# Single and paired edits to a nanobody against a Streptomyces anti-sigma factor antagonist

The starting design is a 117-residue nanobody (VHH), modelled with all three CDR loops and part of its framework against an anti-sigma factor antagonist from Streptomyces. All structures and effects described here come from computation, not from experiment.

Target sequence: MTQQGAPRREAPPPAAITPERFRADRSATPHACAYGVGGYTVVELHGEIDIVGRECVGLELDRATSPPAPSVVIDLTPTCFFDCSGLELVCRAYRRVRDRGGRLRVVCDSPLILRTLRVGGLLDVVCPVPTLADALRDD

Starting design: EVQLVESGGGLVQPGRSLTLSCAASGFTVSDNLMGWYRQAPGKQRELVAAILEGFTQYADSVKGRFTISRDNAKNSIYLQMNSLRPEDTALYYCAASDLRSLGRNYWGQGTQVTVSS

The predicted pose of the binder on its target:
Amino acid sequence: MTQQGAPRREAPPPAAITPERFRADRSATPHACAYGVGGYTVVELHGEIDIVGRECVGLELDRATSPPAPSVVIDLTPTCFFDCSGLELVCRAYRRVRDRGGRLRVVCDSPLILRTLRVGGLLDVVCPVPTLADALRDD
Amino acid sequence: EVQLVESGGGLVQPGRSLTLSCAASGFTVSDNLMGWYRQAPGKQRELVAAILEGFTQYADSVKGRFTISRDNAKNSIYLQMNSLRPEDTALYYCAASDLRSLGRNYWGQGTQVTVSS
Repeated sequence: MTQQGAPRREAPPPAAITPERFRADRSATPHACAYGVGGYTVVELHGEIDIVGRECVGLELDRATSPPAPSVVIDLTPTCFFDCSGLELVCRAYRRVRDRGGRLRVVCDSPLILRTLRVGGLLDVVCPVPTLADALRDD
Repeated sequence: EVQLVESGGGLVQPGRSLTLSCAASGFTVSDNLMGWYRQAPGKQRELVAAILEGFTQYADSVKGRFTISRDNAKNSIYLQMNSLRPEDTALYYCAASDLRSLGRNYWGQGTQVTVSS
């Protein structure tokens, strides 16, 4: 029983397509999902993290890094693509966590994204680990 | 001034091949994340292929058919498109991302690829 959530509204014209689905291929649209686990707030970045997705993903990262002493994991596992917009988002999150006395972990196993982090000067700053389980360990 | 100039688009039959070129000026392709995007009518722009130093990535829909490459001496990137399908019809854009200054993305004007009988 897969519940897509109730249709929000709108009288769709054809039977199979609603305005929401027609307007957005939501699986390709960049977005962020946040949840708590192990004392961390985990923020998953989905899709192509470029100029298009920067604002909404940035709002979620700002929310996650706003508490005092935030413990945050940025999980790039579901990230398909990552450019200078993604670097800016990660850099901003790192600075916010640092300034608030928290801790930041990054999960990434994509060779291209890891290279992007290196060329952008963030690899040795955020020191990504390959899995969420690794990021949640304190040692 | 940074400029990206795409060329090589056209009308081709399904199953045929086409090579797109993007010549860059005002920056060095070998130092930057370079990519090809495409936008079909009524759809959002999507990543097709990207290259940074020796690393490449492809959209699932083009893996095995398209190849991105770089020629540093000509300061250019290419997209070899084999086994073209009607769903590959789109305006193709060259893009560059300046990773070192946290700067901006740069886009070319686009070149049209139409795959049709």

Residues are numbered sequentially along each chain, not by an antibody scheme. The binder's Leu33, Tyr37, Leu47 and Ala50 gather around Phe81 in a target loop. In CDR2, Leu52 and Phe55 lie against the target helix carrying Leu112 and Arg115, and Glu53 forms a salt bridge with that arginine. CDR3 covers target Asp83, Cys84 and Leu87. This design is the first running best.

1. F55Y/N105D gives a lower predicted affinity than the starting design. Before the edits, binder Phe55 rests on target Pro111, Leu112 and Arg115, and binder Asn105 hydrogen-bonds to target Asp83. An aspartate could repel Asp83, but the variant has no reliable pose and the two edits cannot be judged separately.

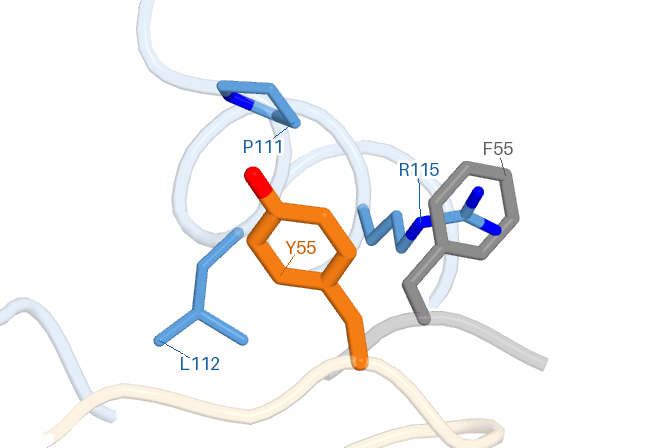
F55Y is shown beside target Pro111, Leu112 and Arg115, with the old side chain gray, the new one orange and target residues blue. The close-ups each come from a single predicted structure, whose polar contacts are dashed; a bond that most other predictions lack is treated as absent in the text.

2. L52T, in CDR2, makes a poorer predicted binder. The leucine lies against target Arg115, Thr116 and Val119. A shorter, more polar threonine may cover this helix less well, although the variant cannot be placed with confidence.

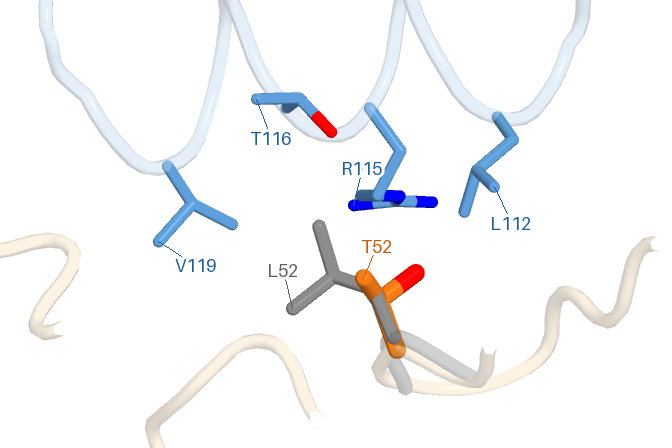
L52T, laid onto the earlier pose, with target Leu112, Arg115, Thr116 and Val119.

3. With L33Y in CDR1, predicted affinity is much lower. The leucine sits among target Phe81, Asp83 and Leu112, where a tyrosine ring may be too large. The modelled pose is too uncertain to confirm crowding.

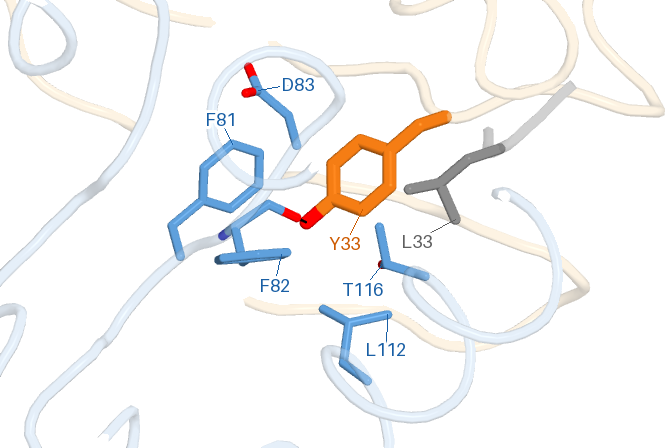
L33Y with target Phe81, Asp83 and Leu112.

4. R104Y, in CDR3, lowers predicted affinity, so the starting design remains the running best. The arginine only grazes target Cys84, and no dependable pose emerges for the variant. The contacts do not explain the loss.

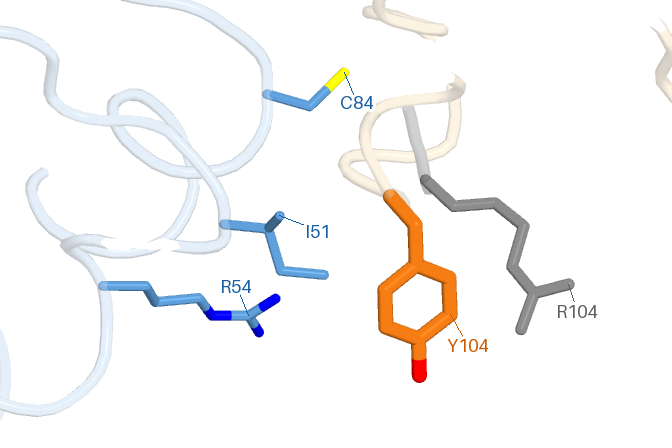
R104Y with target Ile51, Arg54 and Cys84.

5. Q57H, in CDR2, yields a better predicted binder and becomes the running best. Histidine keeps the glutamine's hydrogen bond to the target's Cys80 backbone and its contact with Leu112, while adding a hydrogen bond to Glu48 and packing against Cys80 and Phe81. A flat ring with polar nitrogens plausibly suits this mixed acidic and aromatic patch. The pose also shifts: binder Gly103 gains a backbone-to-backbone hydrogen bond with target Cys84, and binder Leu47 loses its backbone bond to target Glu48.

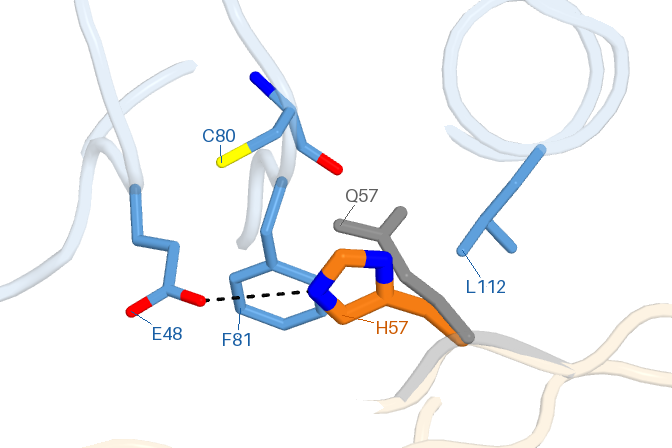
Q57H, with the old binder laid onto the new pose, beside target Glu48, Cys80, Phe81 and Leu112.

6. L102W, in CDR3, leaves predicted affinity essentially unchanged and is not kept. Leucine touches target Leu87 and Cys91. Tryptophan also reaches target Glu88, Gly120 and Leu122 and hydrogen-bonds to the Gly120 backbone. The wider footprint brings no clear benefit, for reasons the contacts do not reveal.

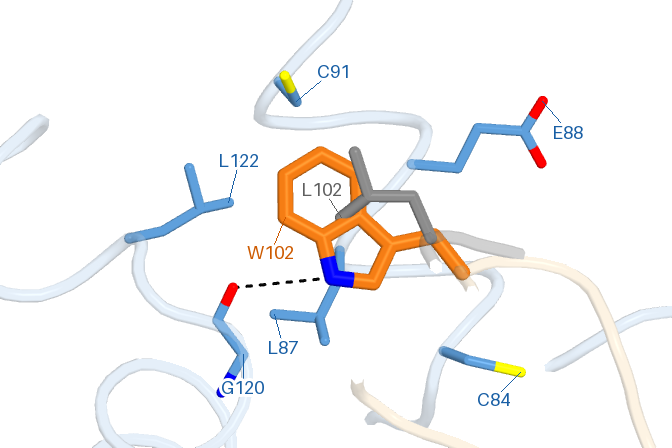
L102W with target Leu87, Glu88, Cys91, Gly120 and Leu122.

7. N105Y, in CDR3, produces a much higher predicted affinity and is carried forward. In the running best, the asparagine only brushes the target. Tyrosine packs against target Ile51, Asp83 and Cys84, and hydrogen-bonds to Asp83, Ser85 and the Ile51 backbone. Its ring appears to fill the gap while carrying a hydroxyl to polar partners. Nearby, binder Ser97 now meets target Asp83, and the backbone of binder Gly103 bonds to target Arg54.

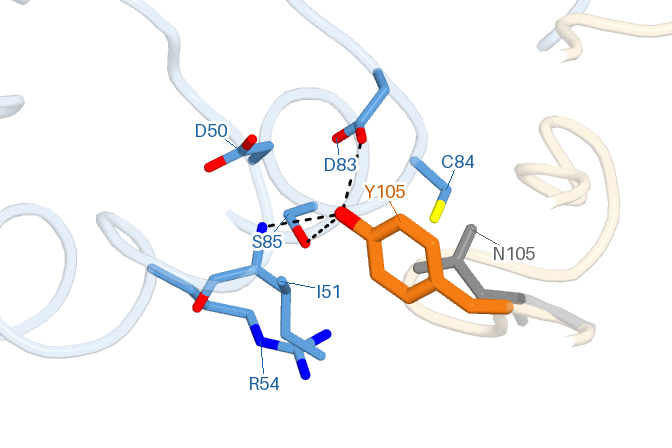
N105Y, with the old binder laid onto the new pose, beside target Ile51, Arg54, Asp83, Cys84 and Ser85.

8. Y105S is a much poorer predicted binder than the running best. Serine retains only a glancing contact with target Cys84. The Ser97 and Gly103 contacts that the binder gained in trial 7 disappear, as does the packing of binder His57 on target Glu48. A hydroxyl alone seems insufficient without the ring's reach and surface.

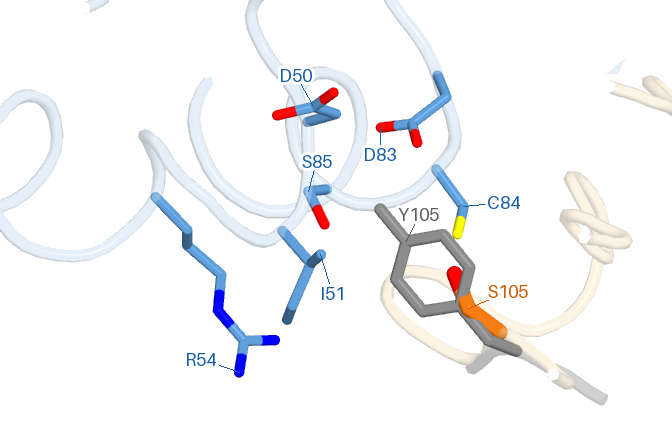
Y105S with target Ile51, Asp83, Cys84 and Ser85.

9. After L99T in CDR3, predicted affinity is lower. Leucine spans target Asp83, Cys84, Leu87, Thr116 and Val119, whereas threonine reaches only Leu87 and Val119. Binder Ser97 also loses contact with target Asp83. This largely nonpolar site between helices probably needs the longer aliphatic side chain.

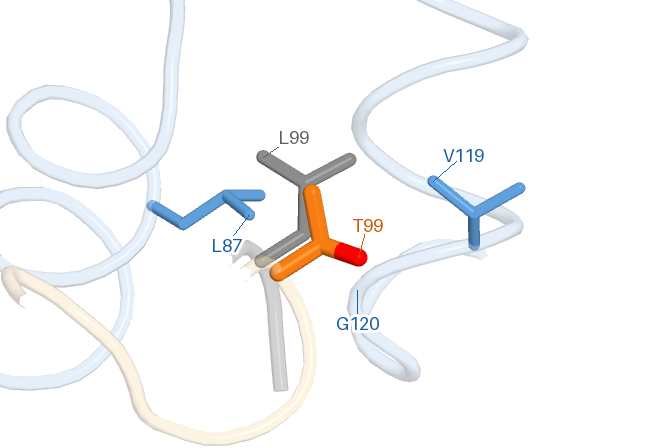
L99T, with the old binder laid onto the new pose, beside target Leu87, Val119 and Gly120.

10. L33I/L102Y is a better predicted binder, and both edits enter the running best. Binder Ile33 touches target Phe81 and Asp83, just as the leucine does. Binder Tyr102 keeps the contacts with target Leu87, Glu88 and Cys91, adds Gly120 and Leu122, and hydrogen-bonds to the Gly120 backbone. Elsewhere, binder Tyr37 gains contact with target Ile51, and binder Leu99 leaves target Asp83. Neither edit can take the credit alone, particularly as tryptophan makes similar contacts in trial 6 without a gain.

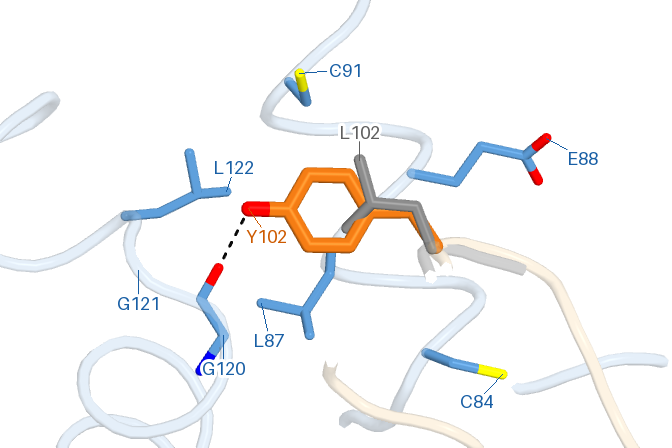
L102Y with target Leu87, Glu88, Cys91, Gly120 and Leu122.

11. Y102R lowers predicted affinity. Arginine preserves most of the tyrosine's contacts, including the hydrogen bond to target Gly120, but no longer packs against that glycine. Binder Leu99 regains target Asp83. Taken with the leucine and tryptophan variants, this suggests that the patch prefers an uncharged side chain with a broad nonpolar surface, despite the nearby target Glu88.

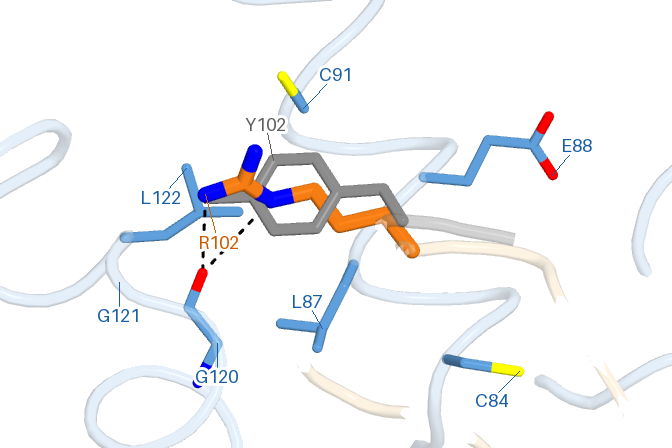
Y102R with target Leu87, Glu88, Cys91, Gly120 and Leu122.

12. With S97D/Y105N, both in CDR3, predicted affinity is much lower. Binder Asp97 loses the serine's hydrogen bond to the target's Cys84 backbone and puts a negative charge near target Asp83. Binder Asn105 touches only Cys84, giving up the tyrosine's hydrogen bonds, and binder Gly103 loses its bond to target Arg54. Repulsion and loss of the ring may both contribute, in unknown shares.

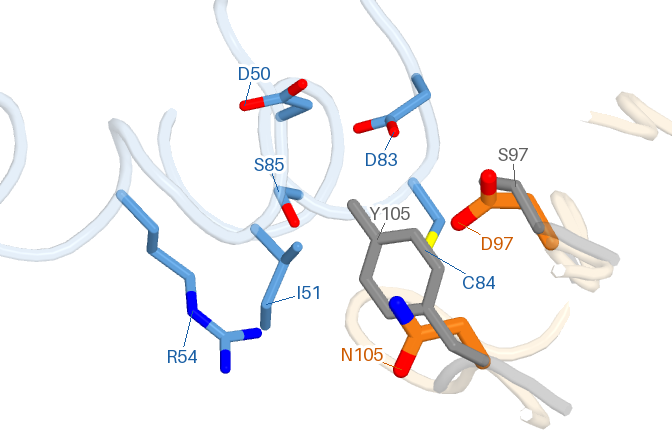
S97D/Y105N with target Ile51, Arg54, Asp83, Cys84 and Ser85.

13. D98F/L99N, also in CDR3, makes a poorer predicted binder. Either side chain at binder position 98 hardly reaches target Cys84. At position 99, asparagine keeps target Val119 but loses Cys84, Leu87 and Thr116, while binder Arg100 gains contact with target Gly120. Lost leucine packing would agree with trial 9, though an effect of D98F cannot be excluded.

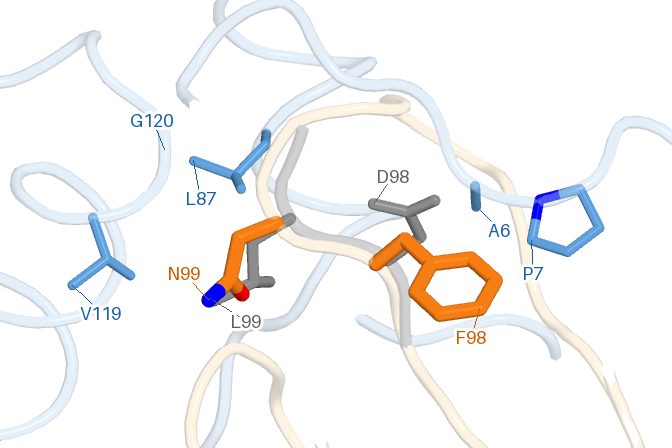
D98F/L99N, with the old binder laid onto the new pose, beside target Leu87, Val119 and Gly120.

14. A50Y, in CDR2, results in lower predicted affinity. Alanine touches target Phe81, and tyrosine touches both Phe81 and Leu112, so the contacts alone do not account for the decline. One possibility is that a large ring fits awkwardly among the binder residues already surrounding Phe81.

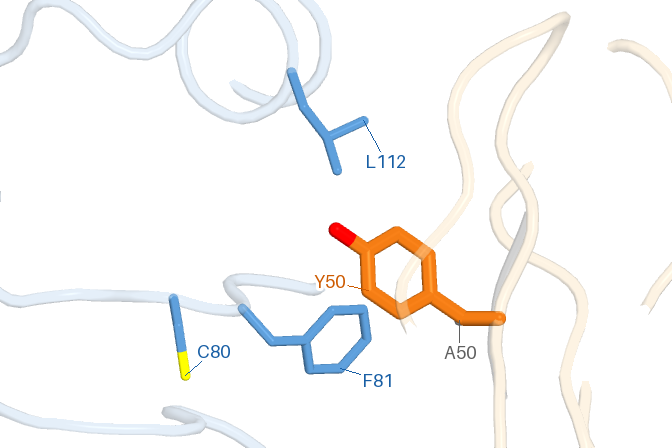
A50Y with target Cys80, Phe81 and Leu112.

15. For E53D, in CDR2, predicted affinity is about the same, and the running best keeps glutamate. The shorter aspartate stops packing against target Arg115 but maintains the salt bridge. Side-chain length seems to matter little while the charge pair survives.

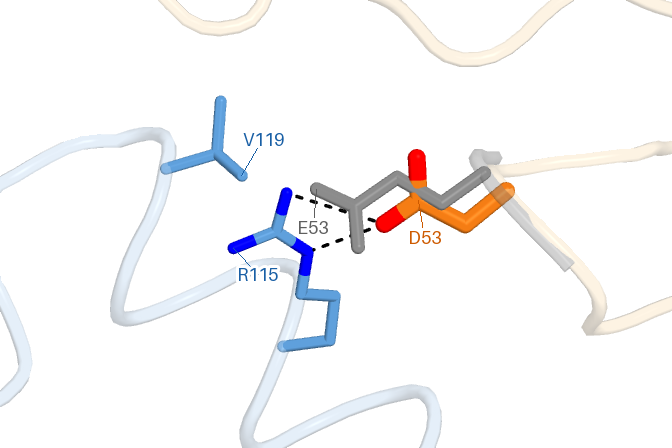
E53D with target Arg115 and Val119.

16. F55D/H57N, in CDR2, is a poorer predicted binder. Binder Asp55 still touches target Leu112 but trades packing on Pro111 and Arg115 for a salt bridge to Arg115. Binder Asn57 retains only target Phe81, losing the hydrogen bonds to Glu48 and Cys80. Binder Glu53 gains a salt bridge to target Arg118, and binder Tyr37 loses target Ile51. The new charge pairs apparently do not make up for what the rings provide, although neither edit is tested alone.

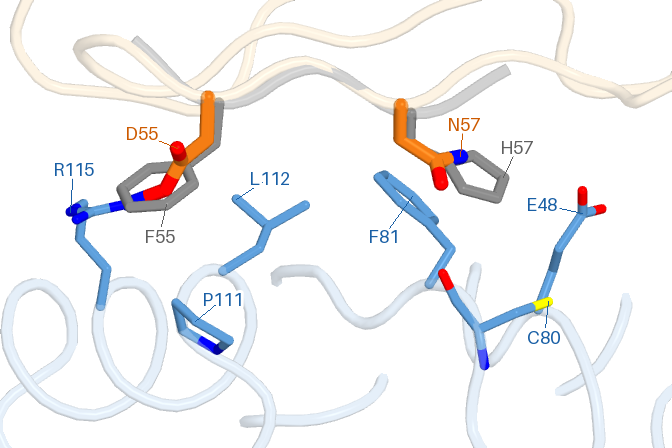
F55D/H57N with target Glu48, Cys80, Phe81, Pro111, Leu112 and Arg115.

The overall best is the design from trial 10, which carries L33I/Q57H/L102Y/N105Y. It is a much better predicted binder than the starting design, and its interface is modelled with confidence.

Final design: EVQLVESGGGLVQPGRSLTLSCAASGFTVSDNIMGWYRQAPGKQRELVAAILEGFTHYADSVKGRFTISRDNAKNSIYLQMNSLRPEDTALYYCAASDLRSYGRYYWGQGTQVTVSS

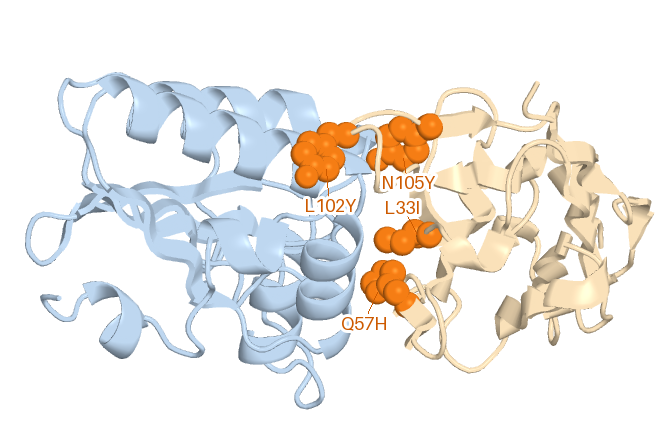
The final complex, with the target pale blue, the binder pale orange and side chains that differ from the start as orange spheres.

The predictions favor a binder that surrounds the target's Cys80 to Ser85 segment and covers the neighboring helices. The clearest gains come from rings that both pack and hydrogen-bond: above all binder Tyr105, against target Ile51, Asp83 and Ser85, and then binder His57, against target Glu48, Cys80 and Phe81. Binder Tyr102 and Ile33 are favored as a pair. Elsewhere on the binder, the models favor leucine at 52 and 99 for nonpolar packing and a small alanine at 50, and they accept either acidic residue at 53, opposite target Arg115. Binder Phe55 and Ser97 appear worth keeping, though the evidence comes only from paired edits, and Arg104 is preferred to tyrosine for unclear reasons.

The predictions argue against bulky tyrosine at binder positions 33 and 50, short polar side chains at 52, 99 and 105, arginine at 102, and probably negative charge near target Asp83. Added contacts or salt bridges do not by themselves ensure higher predicted affinity.